A surface rich in methionines, leucines and aromatic rings, but interrupted by charged and polar groups, poses a chemical problem: a binder must cover the greasy parts without stranding the polar ones away from water. Here that surface belonged to a globin domain-containing protein from Strongyloidoidea, and the binder was a 77-residue miniprotein. All structures and binding effects below came from computation, not experiment.

Target sequence: MFRHKSSFRSVILKKLTVGHRNTIKNSFAIFQKNGVPNAHNVFLRMFVEYPDYKNVWPQFKTMTEDELKSTPMLWRHATAFVYGLERVIKTMDDDEMMILMISSTAAQHKKWGLNGNHFSTMVHLITDILMEEKGEPDEKYAIMEAWESFYDVLGTLVEY

Starting binder: MLFQFDDFNDEEGLEFAKELIKNFLEMAIEDNMSEESFKRSFDMLASFFKGNEELLEELEEAGDKYYAFIKEQRRKQ

Backbone model:
């Protein structure tokens, strides 16, 4: 049920401005040029930096770093992540679709036991890869702010 | 960590997509979504579910329910 939809609507629209959405779309287009390998690196870096985060994924929980690097399962997960994120970003031109998609995504991740710390970690993992590919800083803080707002919305919705 | 499902082809992804359709209909009715906005959103979801007949059938059923709701609302006015 969407008994709290009016509060979710307000949170989503307030935190994800048109400017944020445009910045996310443009920077994701860059990320997506090498999307699946980039996402593979996101998860590999996350599990190296935060080994306990593997516990969210039973299929990865007992794997060493070398096993993670070679397993087809992480490549499959990275593929699913990229296509799922693409679908969410595609809804951002339509307030109603964006609200529906973001609130439904947060509800699903809450069922998996994910929280704001997991989401905030994604911000620097994605933006680090973007900075490695772009090189430079004129847009850096706008890109970081936009992705931070996106994952902050998810973290906020999951925790309430 | 967005979408940990493969293209709605596994059981968990299918369950999420069915919940998404349910939530879409609920939102459209509760927010009294315009027919123009509903059609736009419907078409986007249909594009996401391309190739999955079960999900497309459920989406069509949701569409039927929305238009029945709109017709009833106009009768009451």
């Amino acid at each position: 049920m969407f008994r709290h939809k009016s509060s979710f609507r307000s949170v989503i629209l307030k935190k994800l401005t048109v400017g944020h959405r445009n910045t996310i779309k443009n920077s994701f287009a860059i990320f997506q040029k090498n999307g699946v390998p980039n996402a593979h690196n996101v998860f590999l870096r996350m599990f190296v930096e935060y080994p306990d985060y593997k516990n969210v994924w039973p299929q990865f929980k007992t794997m060493t770093e070398d096993e993670l690097k070679s397993t087809p399962m992480l490549w499959r997960h990275a593929t699913a992540f990229v296509y799922g994120l693409e679908r969410v970003i595609k809804t951002m031109d339509d307030d109603e679709m964006m609200i529906l998609m973001i609130s439904s995504t947060a509800a699903q991740h809450k069922k998996w036991g994910l929280n704001g710390n997991h989401f905030s970690t994604m911000v620097h993992l994605i933006t680090d890869i973007l900075m490695e590919e772009k090189g430079e800083p004129d847009e850096k803080y706008a890109i970081m702010e936009a992705w931070e707002s996106f994952y902050d919305v998810l973290g906020t919705l999951v925790e309430y | 960590m967005l979408f940990q499902f493969d293209d709605f082809n596994d059981e968990e992804g299918l369950e999420f997509a069915k919940e998404l359709i349910k939530n879409f209909l609920e939102m459209a009715i509760e927010d009294n979504m315009s027919e123009e906005s509903f059609k736009r959103s419907f078409d986007m979801l249909a594009s996401f579910f391309k190739g999955n007949e079960e999900l497309l059938e459920e989406l069509e059923e949701a569409g039927d329910k929305y238009y029945a709701f709109i017709k009833e609302q106009r009768r009451k006015q």

In the starting model, the binder's N-terminal tail lay among hydrophobic target residues, while its first two helices covered the target around M97, L100 and M101. Each mutant was compared with the reference, the best design up to that point. Replacements always refer to the binder.

The first mutant, N23D, altered a helix 1 asparagine that hydrogen-bonded to target S104. Predicted binding was essentially unchanged. The aspartate only grazed target K5, L100 and S104, suggesting that the original hydrogen bond contributed little in this pose.

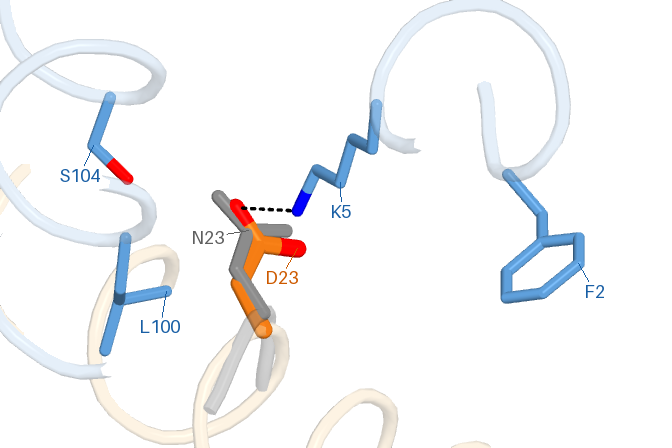
N23D near target K5, L100 and S104, with the old side chain gray, the new one orange and target residues blue. Here and below, any dashes link polar atoms that lie close in one sampled model; the text goes by what most predictions agree on, which may be fewer bonds.

Q4L+R40N replaced a tail glutamine resting on target W112 and a helix 2 arginine that formed a salt bridge with target D94. The pair was predicted to leave binding much as it was. Leucine met target Q108 and W112, while asparagine hardly reached D94. Either both changes were minor or they offset each other.

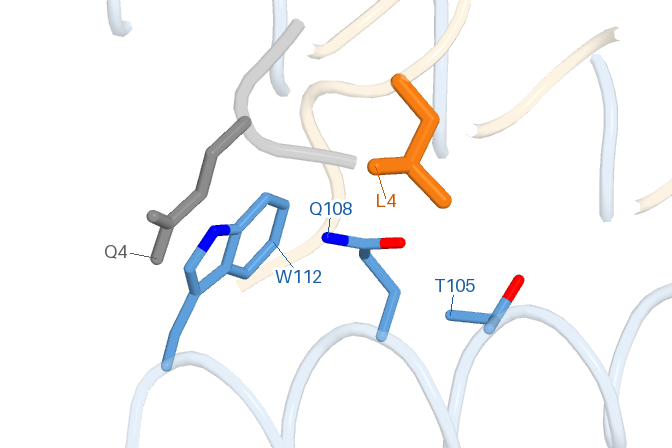
Q4L near target T105, Q108 and W112, with the old binder superimposed on the new pose.

Q4G removed that same glutamine side chain from target W112. It was predicted to boost binding and became the reference. Glycine itself only skimmed target A80, F81 and G84, but binder M1 gained contact with target G84 and L85, and binder L2 with target F119. Glycine's small size and backbone freedom probably let its neighbors settle differently.

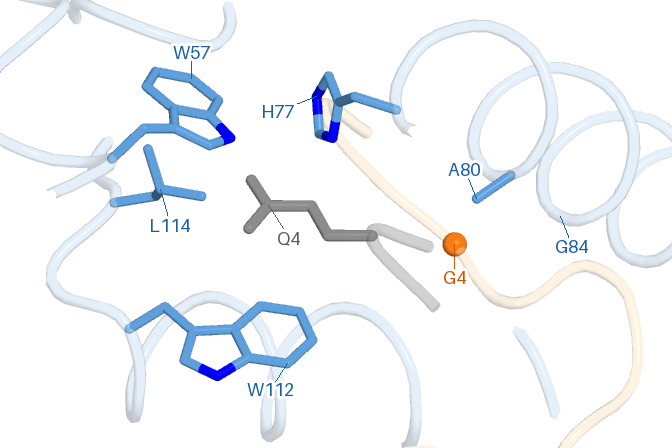
Q4G with target W57, H77, A80, G84, W112 and L114.

In helix 1, L20Y+F24L changed a leucine touching target L100 and M101 and a phenylalanine touching L100. Together they were predicted to diminish binding. Tyrosine hydrogen-bonded to target T105 and the new leucine still met L100, but the pose shifted, and binder F3, F5 and F8 lost contacts. Redistributing bulk along the helix may have unseated the tail.

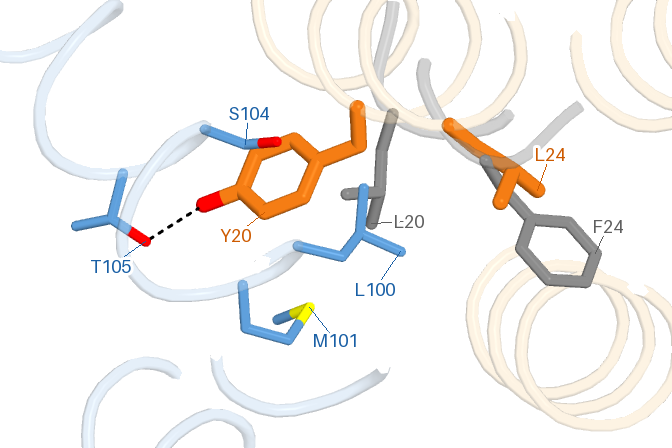
L20Y+F24L with target L100, M101, S104 and T105.

F48I exchanged a helix 2 ring that lay against target R87, T91 and M101. This single replacement was predicted to diminish binding sharply. Isoleucine made no lasting contact, and binder F5, F8 and M44 each lost a partner. A shorter, branched side chain apparently could not span this patch, although it was also hydrophobic.

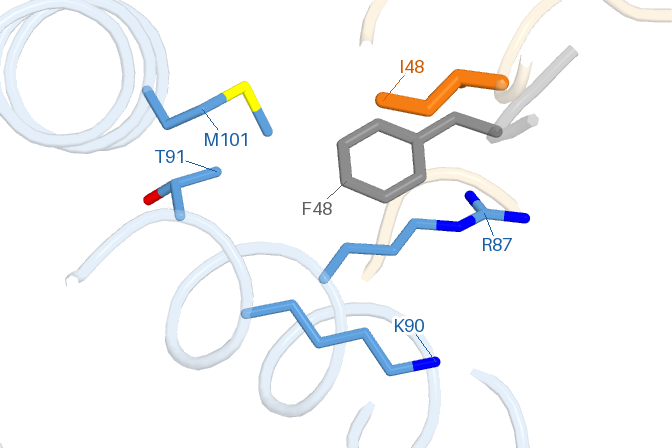
F48I with target R87, K90, T91 and M101.

Next came M1P+D31L. The methionine touched target G84, L85 and F150, with a backbone hydrogen bond to Y151, while the aspartate sat near the like charge of target E96. No clear change in binding was predicted. Proline lay against target W112 instead, and leucine against E96. Relief of charge repulsion may have balanced the methionine's lost contacts.

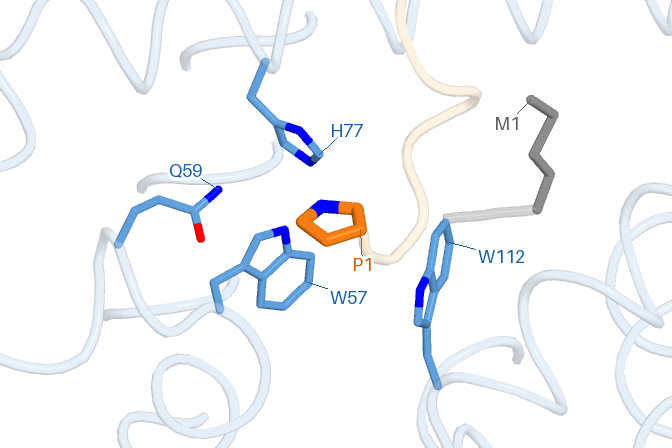
M1P near target W57, Q59, H77 and W112, with the old binder superimposed on the new pose.

M1W+E12L replaced that methionine again, along with a glutamate at the fringe of target W112. This mutant was predicted to diminish binding. Tryptophan lay against target W57, H77 and W112, leucine stayed peripheral, and binder F3 lost its backbone hydrogen bond to target H109. The bulky indole may have crowded out other tail residues.

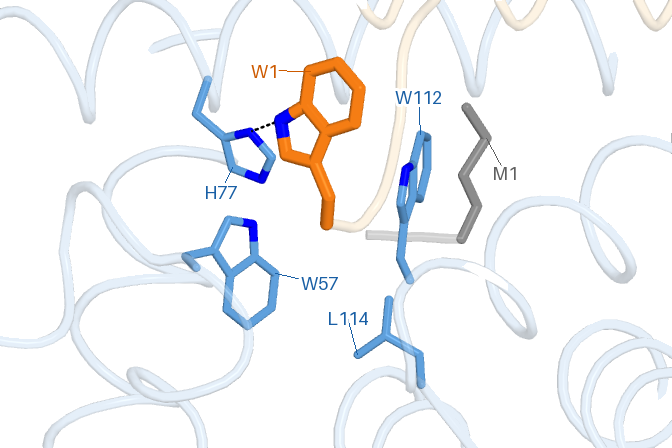
M1W near target W57, H77, W112 and L114, with the old binder superimposed on the new pose.

Two phenylalanines changed in F5M+F48Y. F5 touched target W112 and hydrogen-bonded through its backbone to R87, while F48 covered target R87, T91 and M101. The combination was predicted to diminish binding. Methionine only brushed target A80 and R87, and tyrosine hydrogen-bonded to the R87 backbone but left T91. Either replacement could have been responsible.

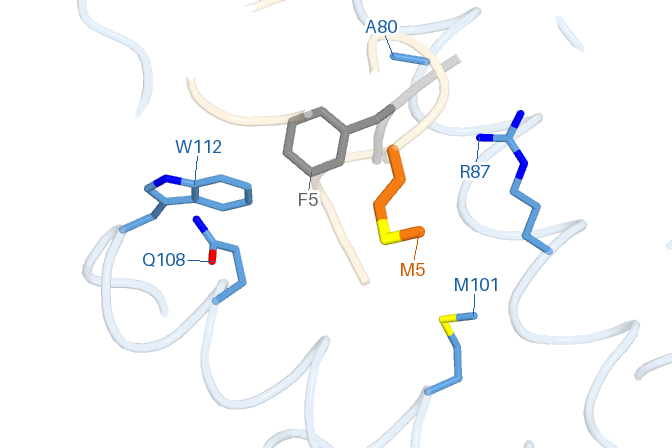
F5M with target A80, R87, M101, Q108 and W112.

F3S removed a tail ring that contacted target H77, H109, W112 and L114, at a position whose backbone hydrogen-bonded to H109. Predicted binding held about level. Serine kept that bond and the W112 contact, while binder L2 gained target F43 and H109. The ring therefore seemed dispensable, perhaps because its neighbor compensated.

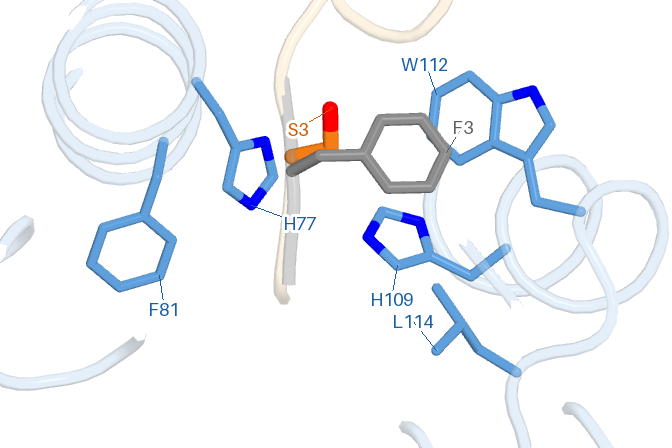
F3S with target H77, F81, H109, W112 and L114.

F3I+F69W changed the same ring and a helix 3 phenylalanine with no persistent target contact. Predicted to boost binding, this mutant became the reference. Isoleucine kept the H109 backbone bond and touched target W57, H77, W112 and L114, while tryptophan stayed off the interface. Binder M1 also gained target T105, and binder D31 formed a salt bridge with target R9. A better fit at position 3 was plausible, but neither replacement was tested alone.

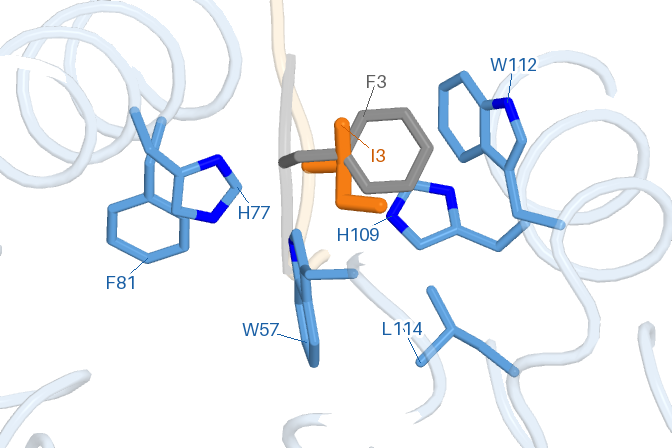
F3I with target W57, H77, F81, H109, W112 and L114.

E19Q+N23D paired a change at a noncontacting glutamate with another at the asparagine bonded to target S104. The result was predicted to diminish binding. Glutamine stayed clear of the target and aspartate kept the hydrogen bond, although binder L2 lost target M46. The local contacts offered no explanation, and N23D alone had been neutral on an earlier reference.

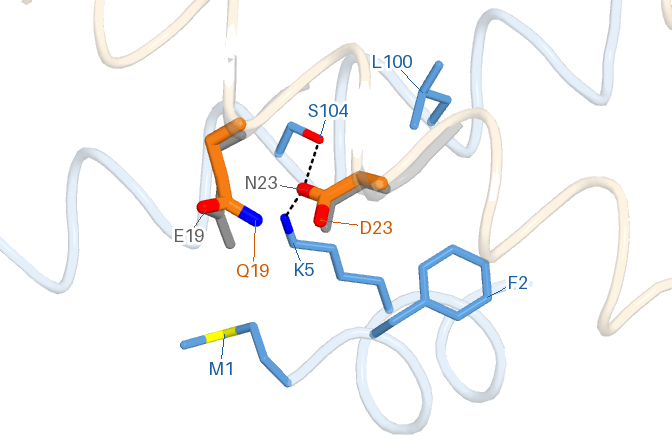
E19Q+N23D with target M1, F2, K5, L100 and S104.

E15D shortened a helix 1 glutamate that did not engage the target. It had no appreciable effect on predicted binding. Aspartate likewise found no partner, which probably explained the tolerance.

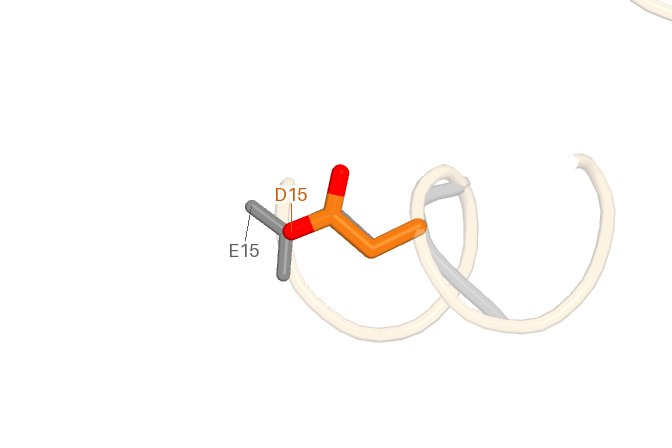
E15D, with no target residue close enough to be drawn.

In F5L+L45Y, the phenylalanine had touched target W112 and made backbone hydrogen bonds to A80 and R87, while the helix 2 leucine had rested on target M97. The pair was predicted to diminish binding greatly. The new side chains still met W112 and M97, but those backbone bonds vanished, as did the bond from binder N23 to target S104. Keeping side-chain partners apparently did not preserve the wider geometry.

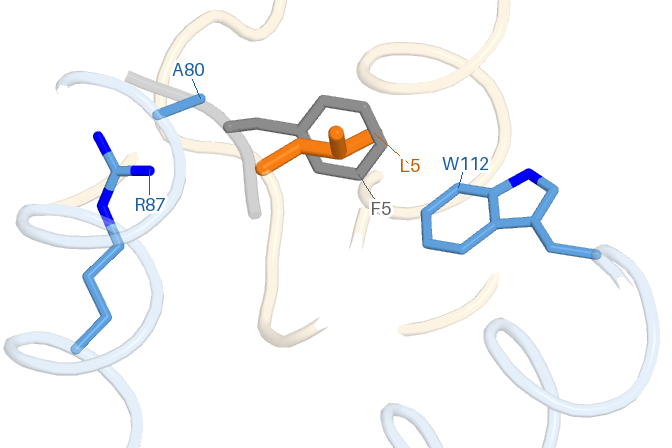
F5L with target A80, R87 and W112.

I3V+F5R trimmed the isoleucine lying against target W57, H77, W112 and L114, and put a charge in place of the phenylalanine on W112. Here the replacements were predicted to diminish binding severely. Valine lost H77 and W112, while arginine hovered near target P58, Q59 and H77 without the former backbone bonds. Less hydrophobic cover and an unpaired charge may both have loosened the tail.

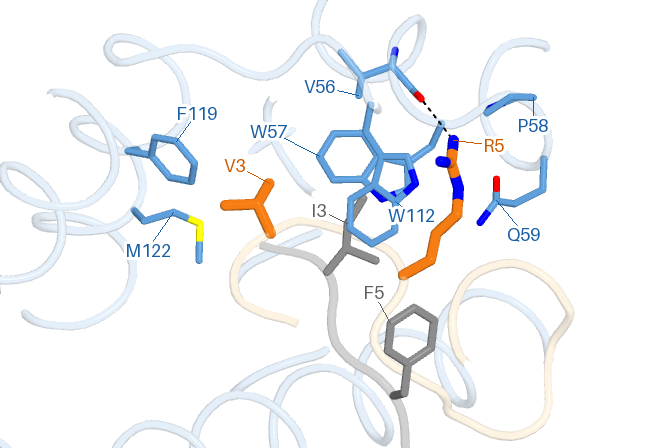
I3V+F5R with target W57, P58, Q59, W112, F119 and M122.

I3F+G4L enlarged that isoleucine and the glycine beside target A80, F81 and G84. This was predicted to diminish binding. Phenylalanine lost target W57 and L114, and leucine occupied G84 and L85. Binder M1 lost G84, and binder F5 its backbone bond to A80, suggesting that the larger side chains competed with their neighbors for space.

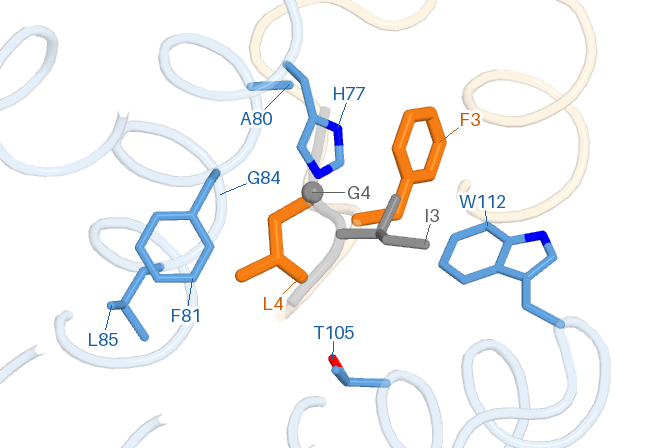
I3F+G4L with target H77, A80, F81, G84, L85, T105 and W112.

F16W+L20E changed a helix 1 ring on target S104 and Q108, plus the leucine on target L100 and M101. These replacements were predicted to diminish binding substantially. Tryptophan kept only Q108. Glutamate formed a salt bridge with target R87 and a hydrogen bond to S104, but left L100, and binder I3 and F5 lost contacts. The new polar bonds may not have repaid the cost of placing a carboxylate against hydrophobic surface.

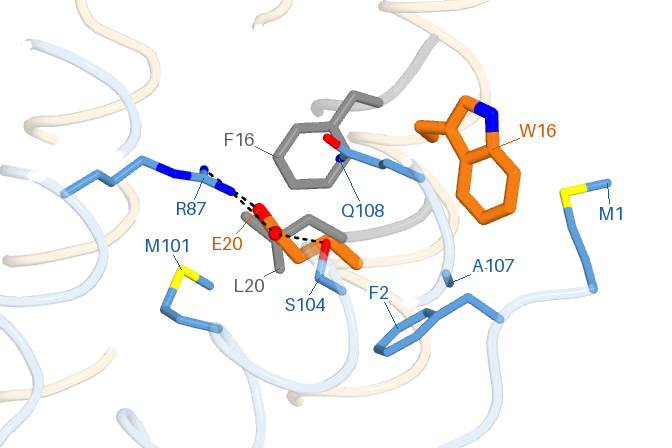
F16W+L20E with target R87, M101, S104, A107 and Q108.

The best design overall carried Q4G+F3I+F69W. It was predicted to boost binding greatly over the start, with a confidently modelled interface.

Final binder: MLIGFDDFNDEEGLEFAKELIKNFLEMAIEDNMSEESFKRSFDMLASFFKGNEELLEELEEAGDKYYAWIKEQRRKQ

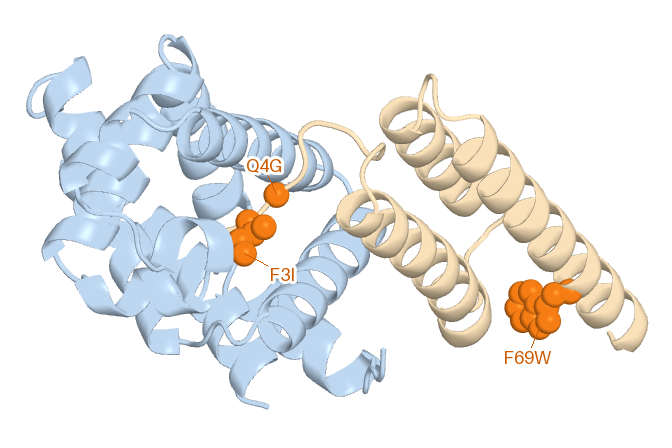
The final complex, with the target pale blue, the binder pale orange and side chains that differ from the start as orange spheres.

For this target, the predictions favored a close-fitting hydrophobic tail backed by two helices. In the tail, binder L2 nestled among target M46, W57, F119 and M122, and M1 covered target G84 and L85, although proline was tolerated alongside D31L. The preferred combination placed isoleucine at position 3, glycine at 4 and phenylalanine at 5, with backbone hydrogen bonds to target H77, A80, R87, H109 and Y151.

On the helices, the predictions favored phenylalanine at 48 over target R87, T91 and M101, and keeping binder F16, L20, F24 and L45 along the surface from target M97 to Q108. Polar positions 15, 23 and 40 seemed more negotiable. They argued most directly against isoleucine at 48. From paired replacements, they also cautioned against extra bulk at 1 or 4, charge at 5 or 20, and any new hydrogen bond gained at the expense of hydrophobic fit.